Fitting an antibody to a bacterial RNA-binding protein

This site asks a binder to do two kinds of chemistry at once. The target, an RNA-binding protein from a Betaproteobacteria bacterium, exposes aromatic and aliphatic side chains on its strands, with acids and bases around them and in the adjoining loops. An antibody Fv has to cover the greasy part while finding partners for any charges it shields from water.

Target sequence: MKLWIGNIAPGTSDDEIKELLKKYSAQLECSTIEHVEGDGSRPAAMIEFSKGSTSALENLRLRLNGMYWKGRALVCSTMRF

Starting Fv: VH: QVQLVQSGAEVKKPGSSVKVSCKASGGNLSNSTISWVRQAPGQGLEWMGWIILKFGFPNYAQKFQGRVIITADESSNTAYMELNSLKSEDTAVYYCAKTFAVKVYRGGTPIYELRDIWGQGTMVTVSS VL: DIVLTQTPLSLPVSLGDQASISCRSSQSLLDSDGDTYLHWYLQKPGQSPKLLIYKVSNRVSGVPDRFSGSGSGTDFTLKISRVEAEDLGVYFCSQTDPNDLWTFGAGTKLELK

Modelled complex:
Amino acid sequence: MKLWIGNIAPGTSDDEIKELLKKYSAQLECSTIEHVEGDGSRPAAMIEFSKGSTSALENLRLRLNGMYWKGRALVCSTMRF
Amino acid sequence: QVQLVQSGAEVKKPGSSVKVSCKASGGNLSNSTISWVRQAPGQGLEWMGWIILKFGFPNYAQKFQGRVIITADESSNTAYMELNSLKSEDTAVYYCAKTFAVKVYRGGTPIYELRDIWGQGTMVTVSS
Amino acid sequence: DIVLTQTPLSLPVSLGDQASISCRSSQSLLDSDGDTYLHWYLQKPGQSPKLLIYKVSNRVSGVPDRFSGSGSGTDFTLKISRVEAEDLGVYFCSQTDPNDLWTFGAGTKLELK
């Protein structure tokens, strides 16, 4: 299962993203974080989870989407690939 | 310098499908977002969607949801746009494009400048 | 969905004229990061579009300083202080939302009288 998190502040580390995910995803277990530069102003991350359900993932997306984190509002979507 | 080279012009019948390719040369686009934009003759630009080559992760404009399929082949550094159930109003030039930032130093201070790269366009004509 | 409305749709000029093109957005383009993601493209006859100005007022390297962009919120303007023959073509305003979705205005054709 995969989660896309967009509009991340430039220079955000993997550890910062892991801490955010742990705070809001008690039922999900992050396995990988892959950074996407996009146009460079609003980088994104692709998060893969090794454990959890589709409903837990959607709940995490809903909690993070629009949340202000590191000075801007996150944009989140789910992937099924 | 990265260039986007698109497949050649196509003539299609109504109800058929078209698949346009966009190959990057002179650089790797695996982590890049590639957009597809079309332009009907004498008309404006219309964004169709984007894909990230490495993940095959597409995002579609609402107008094209259900009719367009955007795919990628990372090993060949190529993105594809397939438009189904063609109608005469789908006659257009189809572009692939990328916008990115480069780091440039001004007096020792790094700044980011935006750049864009567009393919040459692919004319798709839908006629009976 | 964001709608960008350009005026005028056709702008006939003489070389050396000042030109002004307006773009109005149906909602604020100020993003939560403090930047405004309104861009201008020029499409010369027979060519692909090319980025001219990004984030309201920043010229791409190589763009002459006779081009200037301004505006905020929902109202934006592209100005050309002295039109040259190489400036003729269609100008599009564009926005990119935080998910990198693009929207374009209908275009303004800058053409000789």

All structures and binding outcomes here are computed, and none has been measured. Numbering runs sequentially along each chain. Antibody residues are labelled heavy or light, and all others belong to the target. Each design is compared with its parent, the best design up to that point.

At the start, heavy CDR-H2 lays Trp50, Ile52, Phe55 and Phe57 over the target's Trp4, Val36, Met46 and Met79, and heavy Lys54 pairs with Glu34. The light chain's CDR-L1 and CDR-L3 gather around Asn7, Ser41, Arg42 and the stretch from Arg72 to Val75.

The predicted effect of heavy F57Y with light S32P is strongly detrimental. In the parent, heavy Phe57 rests against Trp4, Met46 and Met79, while light Ser32 hydrogen bonds to Asn7 and the Ala73 backbone, close against Tyr68 and Arg72. The variant cannot be placed reliably on the target. Tyrosine brings a hydroxyl to a nonpolar patch, and proline removes a hydroxyl and constrains the loop, so either could be responsible.

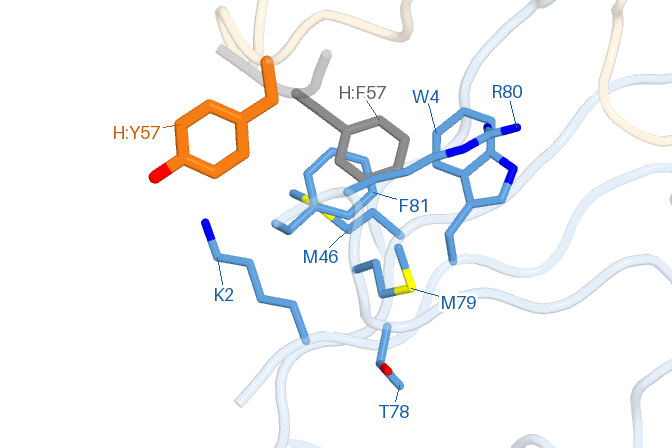
Heavy F57Y near target Trp4, Met46 and Met79, with the old side chain gray, the new one orange and target residues blue. Here and below, any dashes link polar atoms that lie close in one sampled model; a bond that most other predictions lack is treated as absent in the text.

Light D31T/S32I is estimated to diminish binding. Light Asp31 forms a salt bridge with Arg42 and, like its neighbor Ser32, a hydrogen bond to Asn7. Threonine has no charge to offer the arginine, and isoleucine is bulkier than serine and lacks its hydroxyl. Both are plausible costs, though the new pose is too uncertain to separate them.

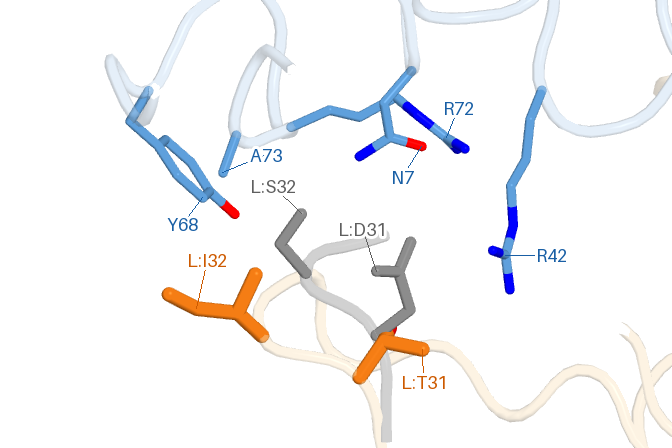
Light D31T/S32I with target Asn7, Arg42, Tyr68, Arg72 and Ala73.

For light L101R, predicted binding is higher. Neither leucine nor arginine at this CDR-L3 position makes a persistent contact with the target, so the contacts do not explain the gain. An indirect effect on loop shape or local charge is possible. This design becomes the parent.

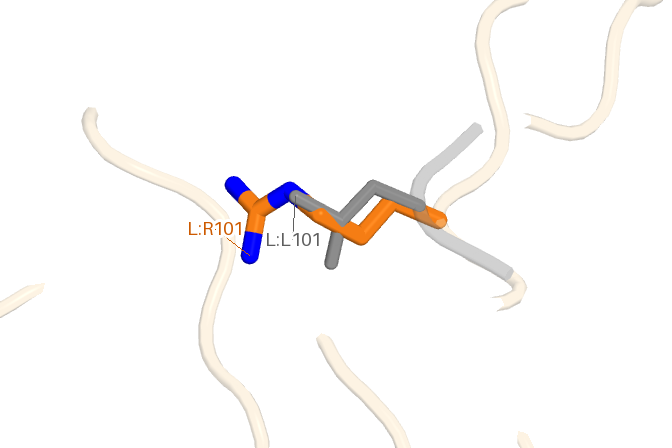
Light L101R, with no target residue close enough to be drawn.

Light Y37L sharply lowers the expected affinity. The tyrosine, in CDR-L1, lies against Ser41 and Arg42, and with leucine the complex has no dependable pose. As a lone substitution, this points directly at the side chain. A flat ring suits the face of an arginine, and the shorter, branched leucine probably cannot give the target loop the same support.

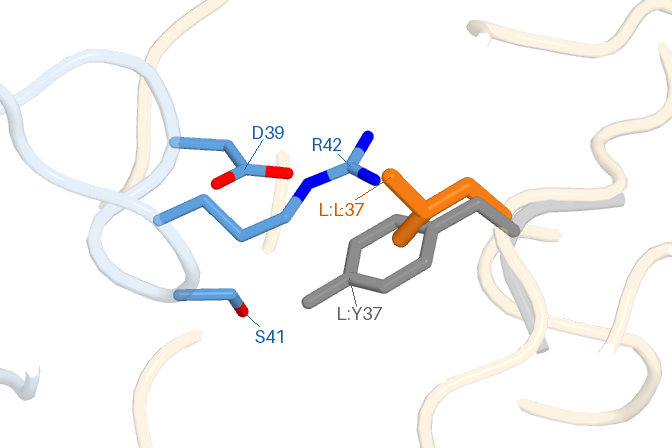
Light Y37L laid onto the parent's pose, beside target Asp39, Ser41 and Arg42.

The computed effect of light Y37D/D97T is severely detrimental, and the binding mode is uncertain. An aspartate might seem a good partner for Arg42, but it gives up the ring of light Tyr37 and brings a negative charge toward Asp39. Light Asp97 binds Arg42 through its backbone, which threonine could in principle still do. Losing the ring may be explanation enough, given the leucine result, though a cost from D97T is not excluded.

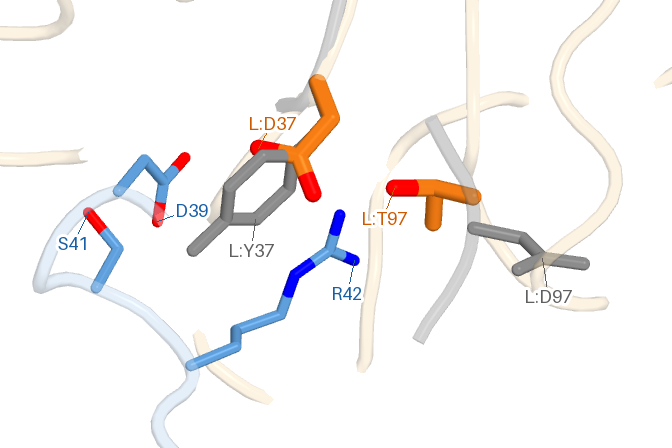
Light Y37D/D97T laid onto the parent's pose, beside target Asp39, Ser41 and Arg42.

Heavy G56E/Y112L is estimated to leave binding about the same. Heavy Gly56 only grazes Phe81, and the glutamate grazes Met79 instead. In CDR-H3, heavy Tyr112 has no lasting contact, and the leucine just brushes Gly40. Both positions seem too peripheral to matter much, and the parent stays.

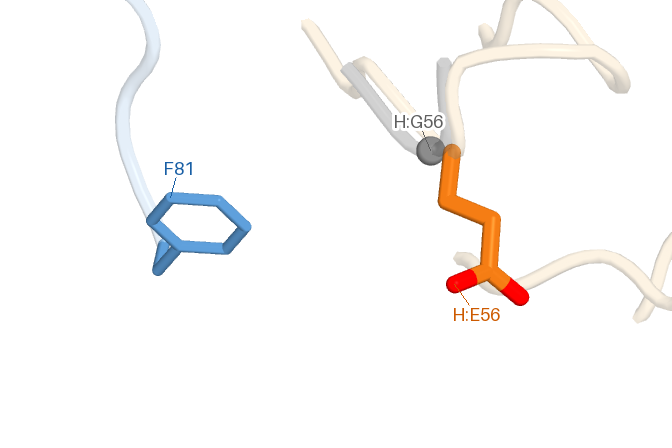
Heavy G56E beside target Phe81.

For heavy N31K with light N99S, modelled binding is much higher. Heavy Asn31 in CDR-H1 merely skims His35 and Val36, whereas the lysine forms a salt bridge with Glu34, which is also the partner of heavy Lys54. Light Asn99 sits against Val75, and the smaller serine meets Trp4 instead. Nearby, heavy Phe57 gains contact with Thr78 and heavy Ile52 leaves Trp4. The new charge pair is an attractive explanation, but a better fit around Trp4 could count too. Both substitutions are carried forward.

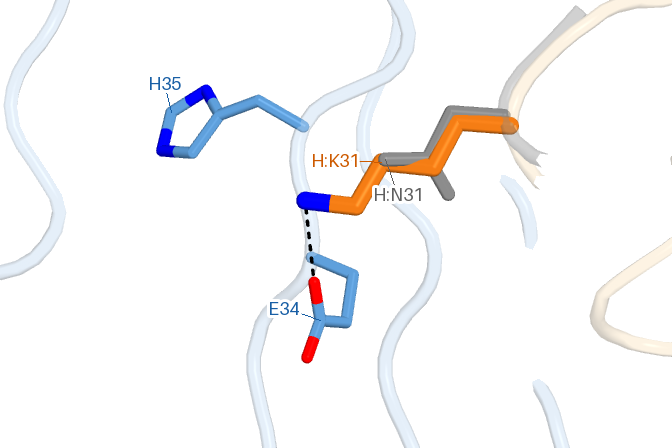
Heavy N31K with target Glu34 and His35.

Heavy A101V keeps the expected affinity essentially unchanged. The alanine in CDR-H3 touches Asp39, while the valine lies against Gly40 and Ser41, and heavy Lys31 picks up a main-chain hydrogen bond with Glu37. This small, polar stretch of the target probably offers little for extra methyl groups to bury. The alanine stays.

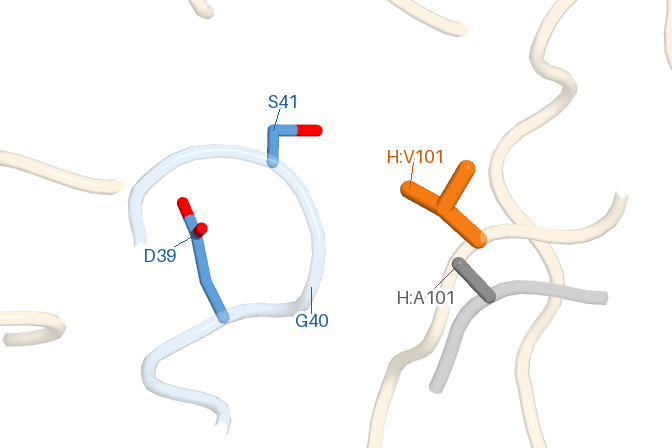
Heavy A101V with target Asp39, Gly40 and Ser41.

The predicted effect of light T96S/D97G is a large loss of affinity. Both parent residues hydrogen bond to Arg42 through their backbones, and light Thr96 uses its side chain too. Serine keeps the hydroxyl and both backbone groups remain, yet no well-defined complex emerges. Removing the branched side chain and introducing glycine may loosen CDR-L3 so that these groups no longer line up on the arginine.

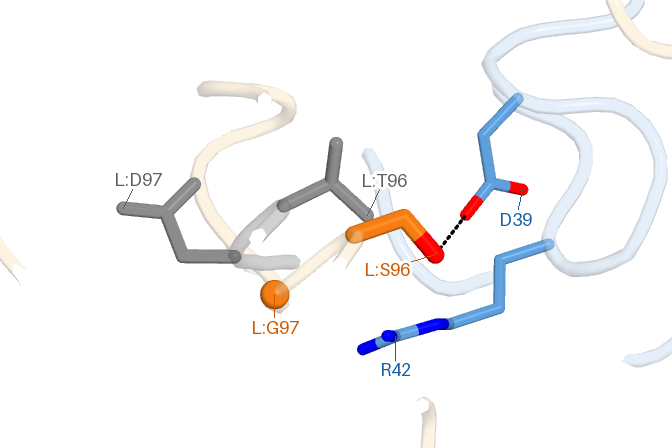
Light T96S/D97G with target Asp39 and Arg42.

Light D31E/D35G is estimated to boost binding. The longer light Glu31 keeps the salt bridge to Arg42 and now also lies along that residue, while both it and light Ser32 give up their hydrogen bonds to Asn7. Light Asp35 has only a glancing contact with Ser41, and glycine has none that persists. Together with D31T/S32I, this suggests that the charge pair matters more than the bonds to Asn7, although the gain could also come from removing an acid or freeing the loop at light position 35. The pair joins the parent.

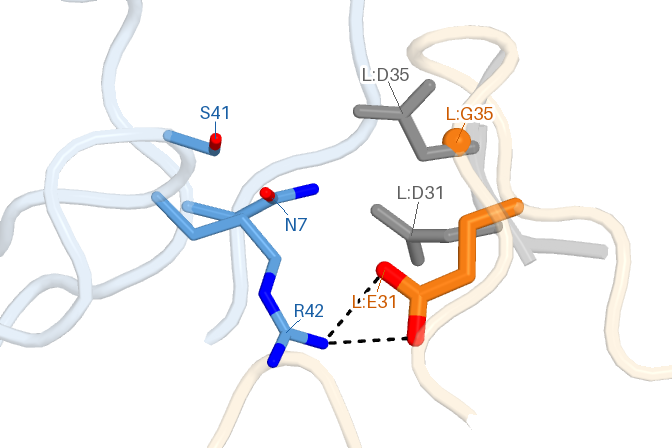
Light D31E/D35G with target Asn7, Ser41 and Arg42.

For heavy G56E/A101V, predicted binding is steady. Heavy Glu56 brushes Met79 just as the glycine does, and heavy Val101 touches Asp39 just as the alanine does. Neither larger side chain finds a new partner, and neither is kept.

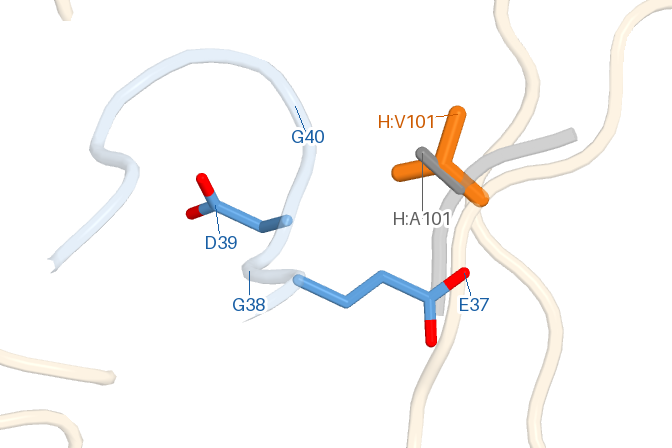
Heavy A101V with the target stretch from Glu37 to Gly40.

Heavy A101V/T109R leaves the modelled affinity about where it was. The valine extends the contact from Asp39 to Gly40, while heavy position 109 stays clear of the target as either threonine or arginine. Adding a positive charge away from the interface is apparently no general recipe, and the parent stands.

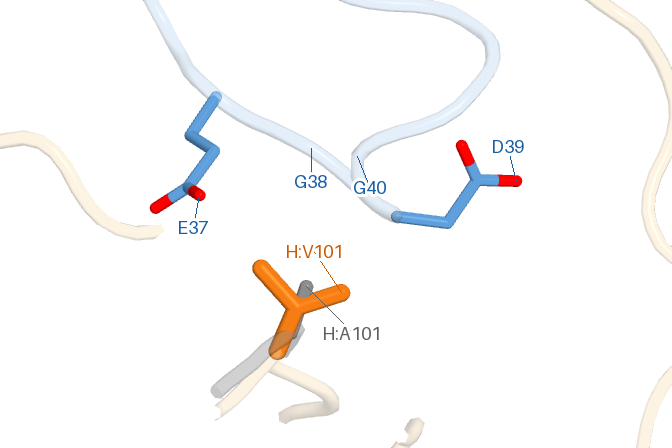
Heavy A101V beside target Glu37, Gly38, Asp39 and Gly40.

No appreciable effect on affinity is expected from heavy F55W/L114K. Tryptophan covers Glu34 and Met46 as heavy Phe55 does, but the backbone hydrogen bond to Lys2 is lost. Heavy Lys114 rests against Asp39 like the leucine, without forming a salt bridge. Light Glu31 also loses its close packing with Arg42. The larger ring and new charge seem to be accommodated without net benefit, and are left behind.

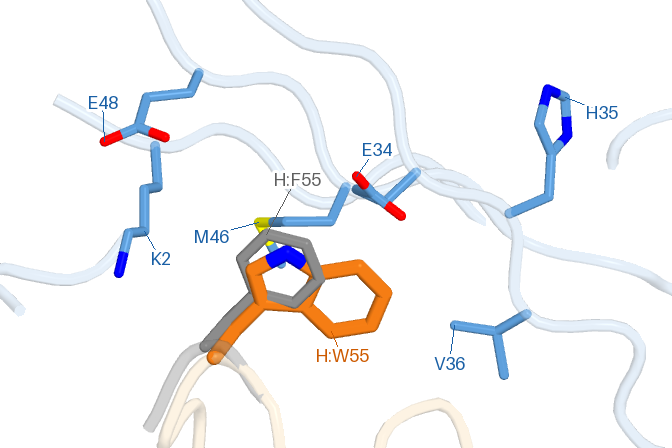
Heavy F55W with target Lys2, Glu34, Val36 and Met46.

Heavy N28S/A101V is estimated to make little difference to binding. Heavy position 28 in CDR-H1 does not engage the target as asparagine or serine, and the valine keeps the alanine's contact with Asp39. With the contacts at both positions unchanged, so is the parent.

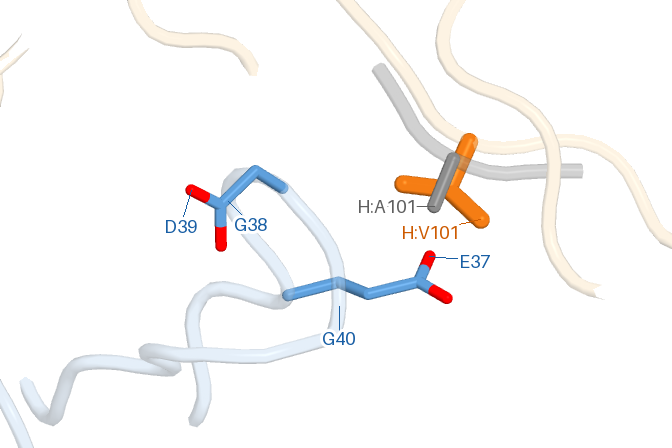
Heavy A101V next to target Asp39 and its neighbors Glu37, Gly38 and Gly40.

For heavy A101V alone on this parent, computed binding is again steady. The contact with Asp39 remains, and heavy Ile52 gains one with Met46 to no evident advantage. Alanine and valine appear interchangeable here.

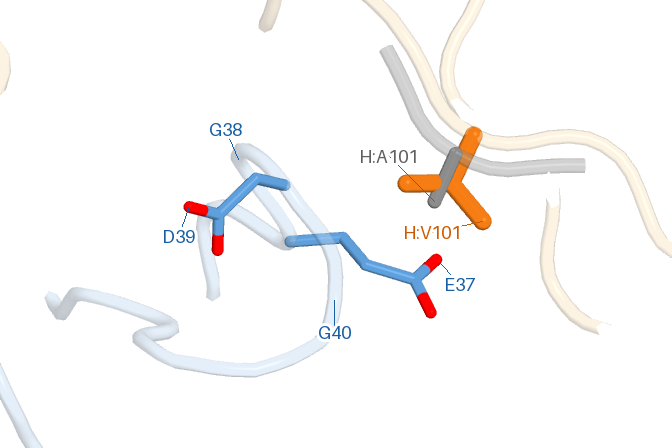
Heavy A101V alongside target Glu37 through Gly40.

The best design overall is the one formed by adding light D31E/D35G. It carries heavy N31K and light D31E/D35G/N99S/L101R, has a confidently modelled interface, and is predicted to bind far better than the starting Fv.

Final Fv: VH: QVQLVQSGAEVKKPGSSVKVSCKASGGNLSKSTISWVRQAPGQGLEWMGWIILKFGFPNYAQKFQGRVIITADESSNTAYMELNSLKSEDTAVYYCAKTFAVKVYRGGTPIYELRDIWGQGTMVTVSS VL: DIVLTQTPLSLPVSLGDQASISCRSSQSLLESDGGTYLHWYLQKPGQSPKLLIYKVSNRVSGVPDRFSGSGSGTDFTLKISRVEAEDLGVYFCSQTDPSDRWTFGAGTKLELK

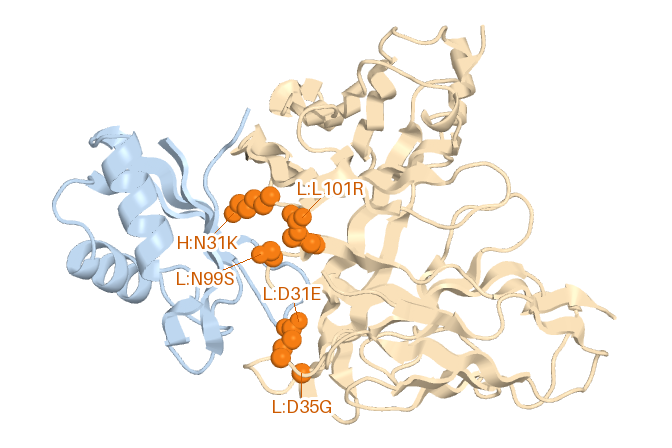
The whole final complex, with the target pale blue, the binder pale orange and side chains that differ from the start as orange spheres.

What the predictions favor, above all, is a well-formed cradle for the target's Arg42. That means an aromatic ring at light 37, an acid at light 31, and light Thr96 and Asp97 presenting their hydrogen-bonding groups from CDR-L3. Beside it, small, polar light Ser32 binds the Ala73 backbone and light Asp33 pairs with Arg72. Across the site, the favored design offers lysines at heavy 31 and 54 to Glu34, and covers Trp4, Met46 and Met79 with heavy Trp50, Phe55 and Phe57, with the small light Ser99 also against Trp4. Arginine is preferred to leucine at light 101, for reasons the contacts do not reveal.

The predictions argue against replacing light Tyr37 with leucine or aspartate, and against trimming light 96 and 97 together. Proline or isoleucine at light 32, threonine at light 31 and tyrosine at heavy 57 also deserve caution, although each was seen only alongside another substitution. Extra bulk or charge at the margins, including the CDR-H3 positions facing Asp39, is tolerated but brings no predicted gain.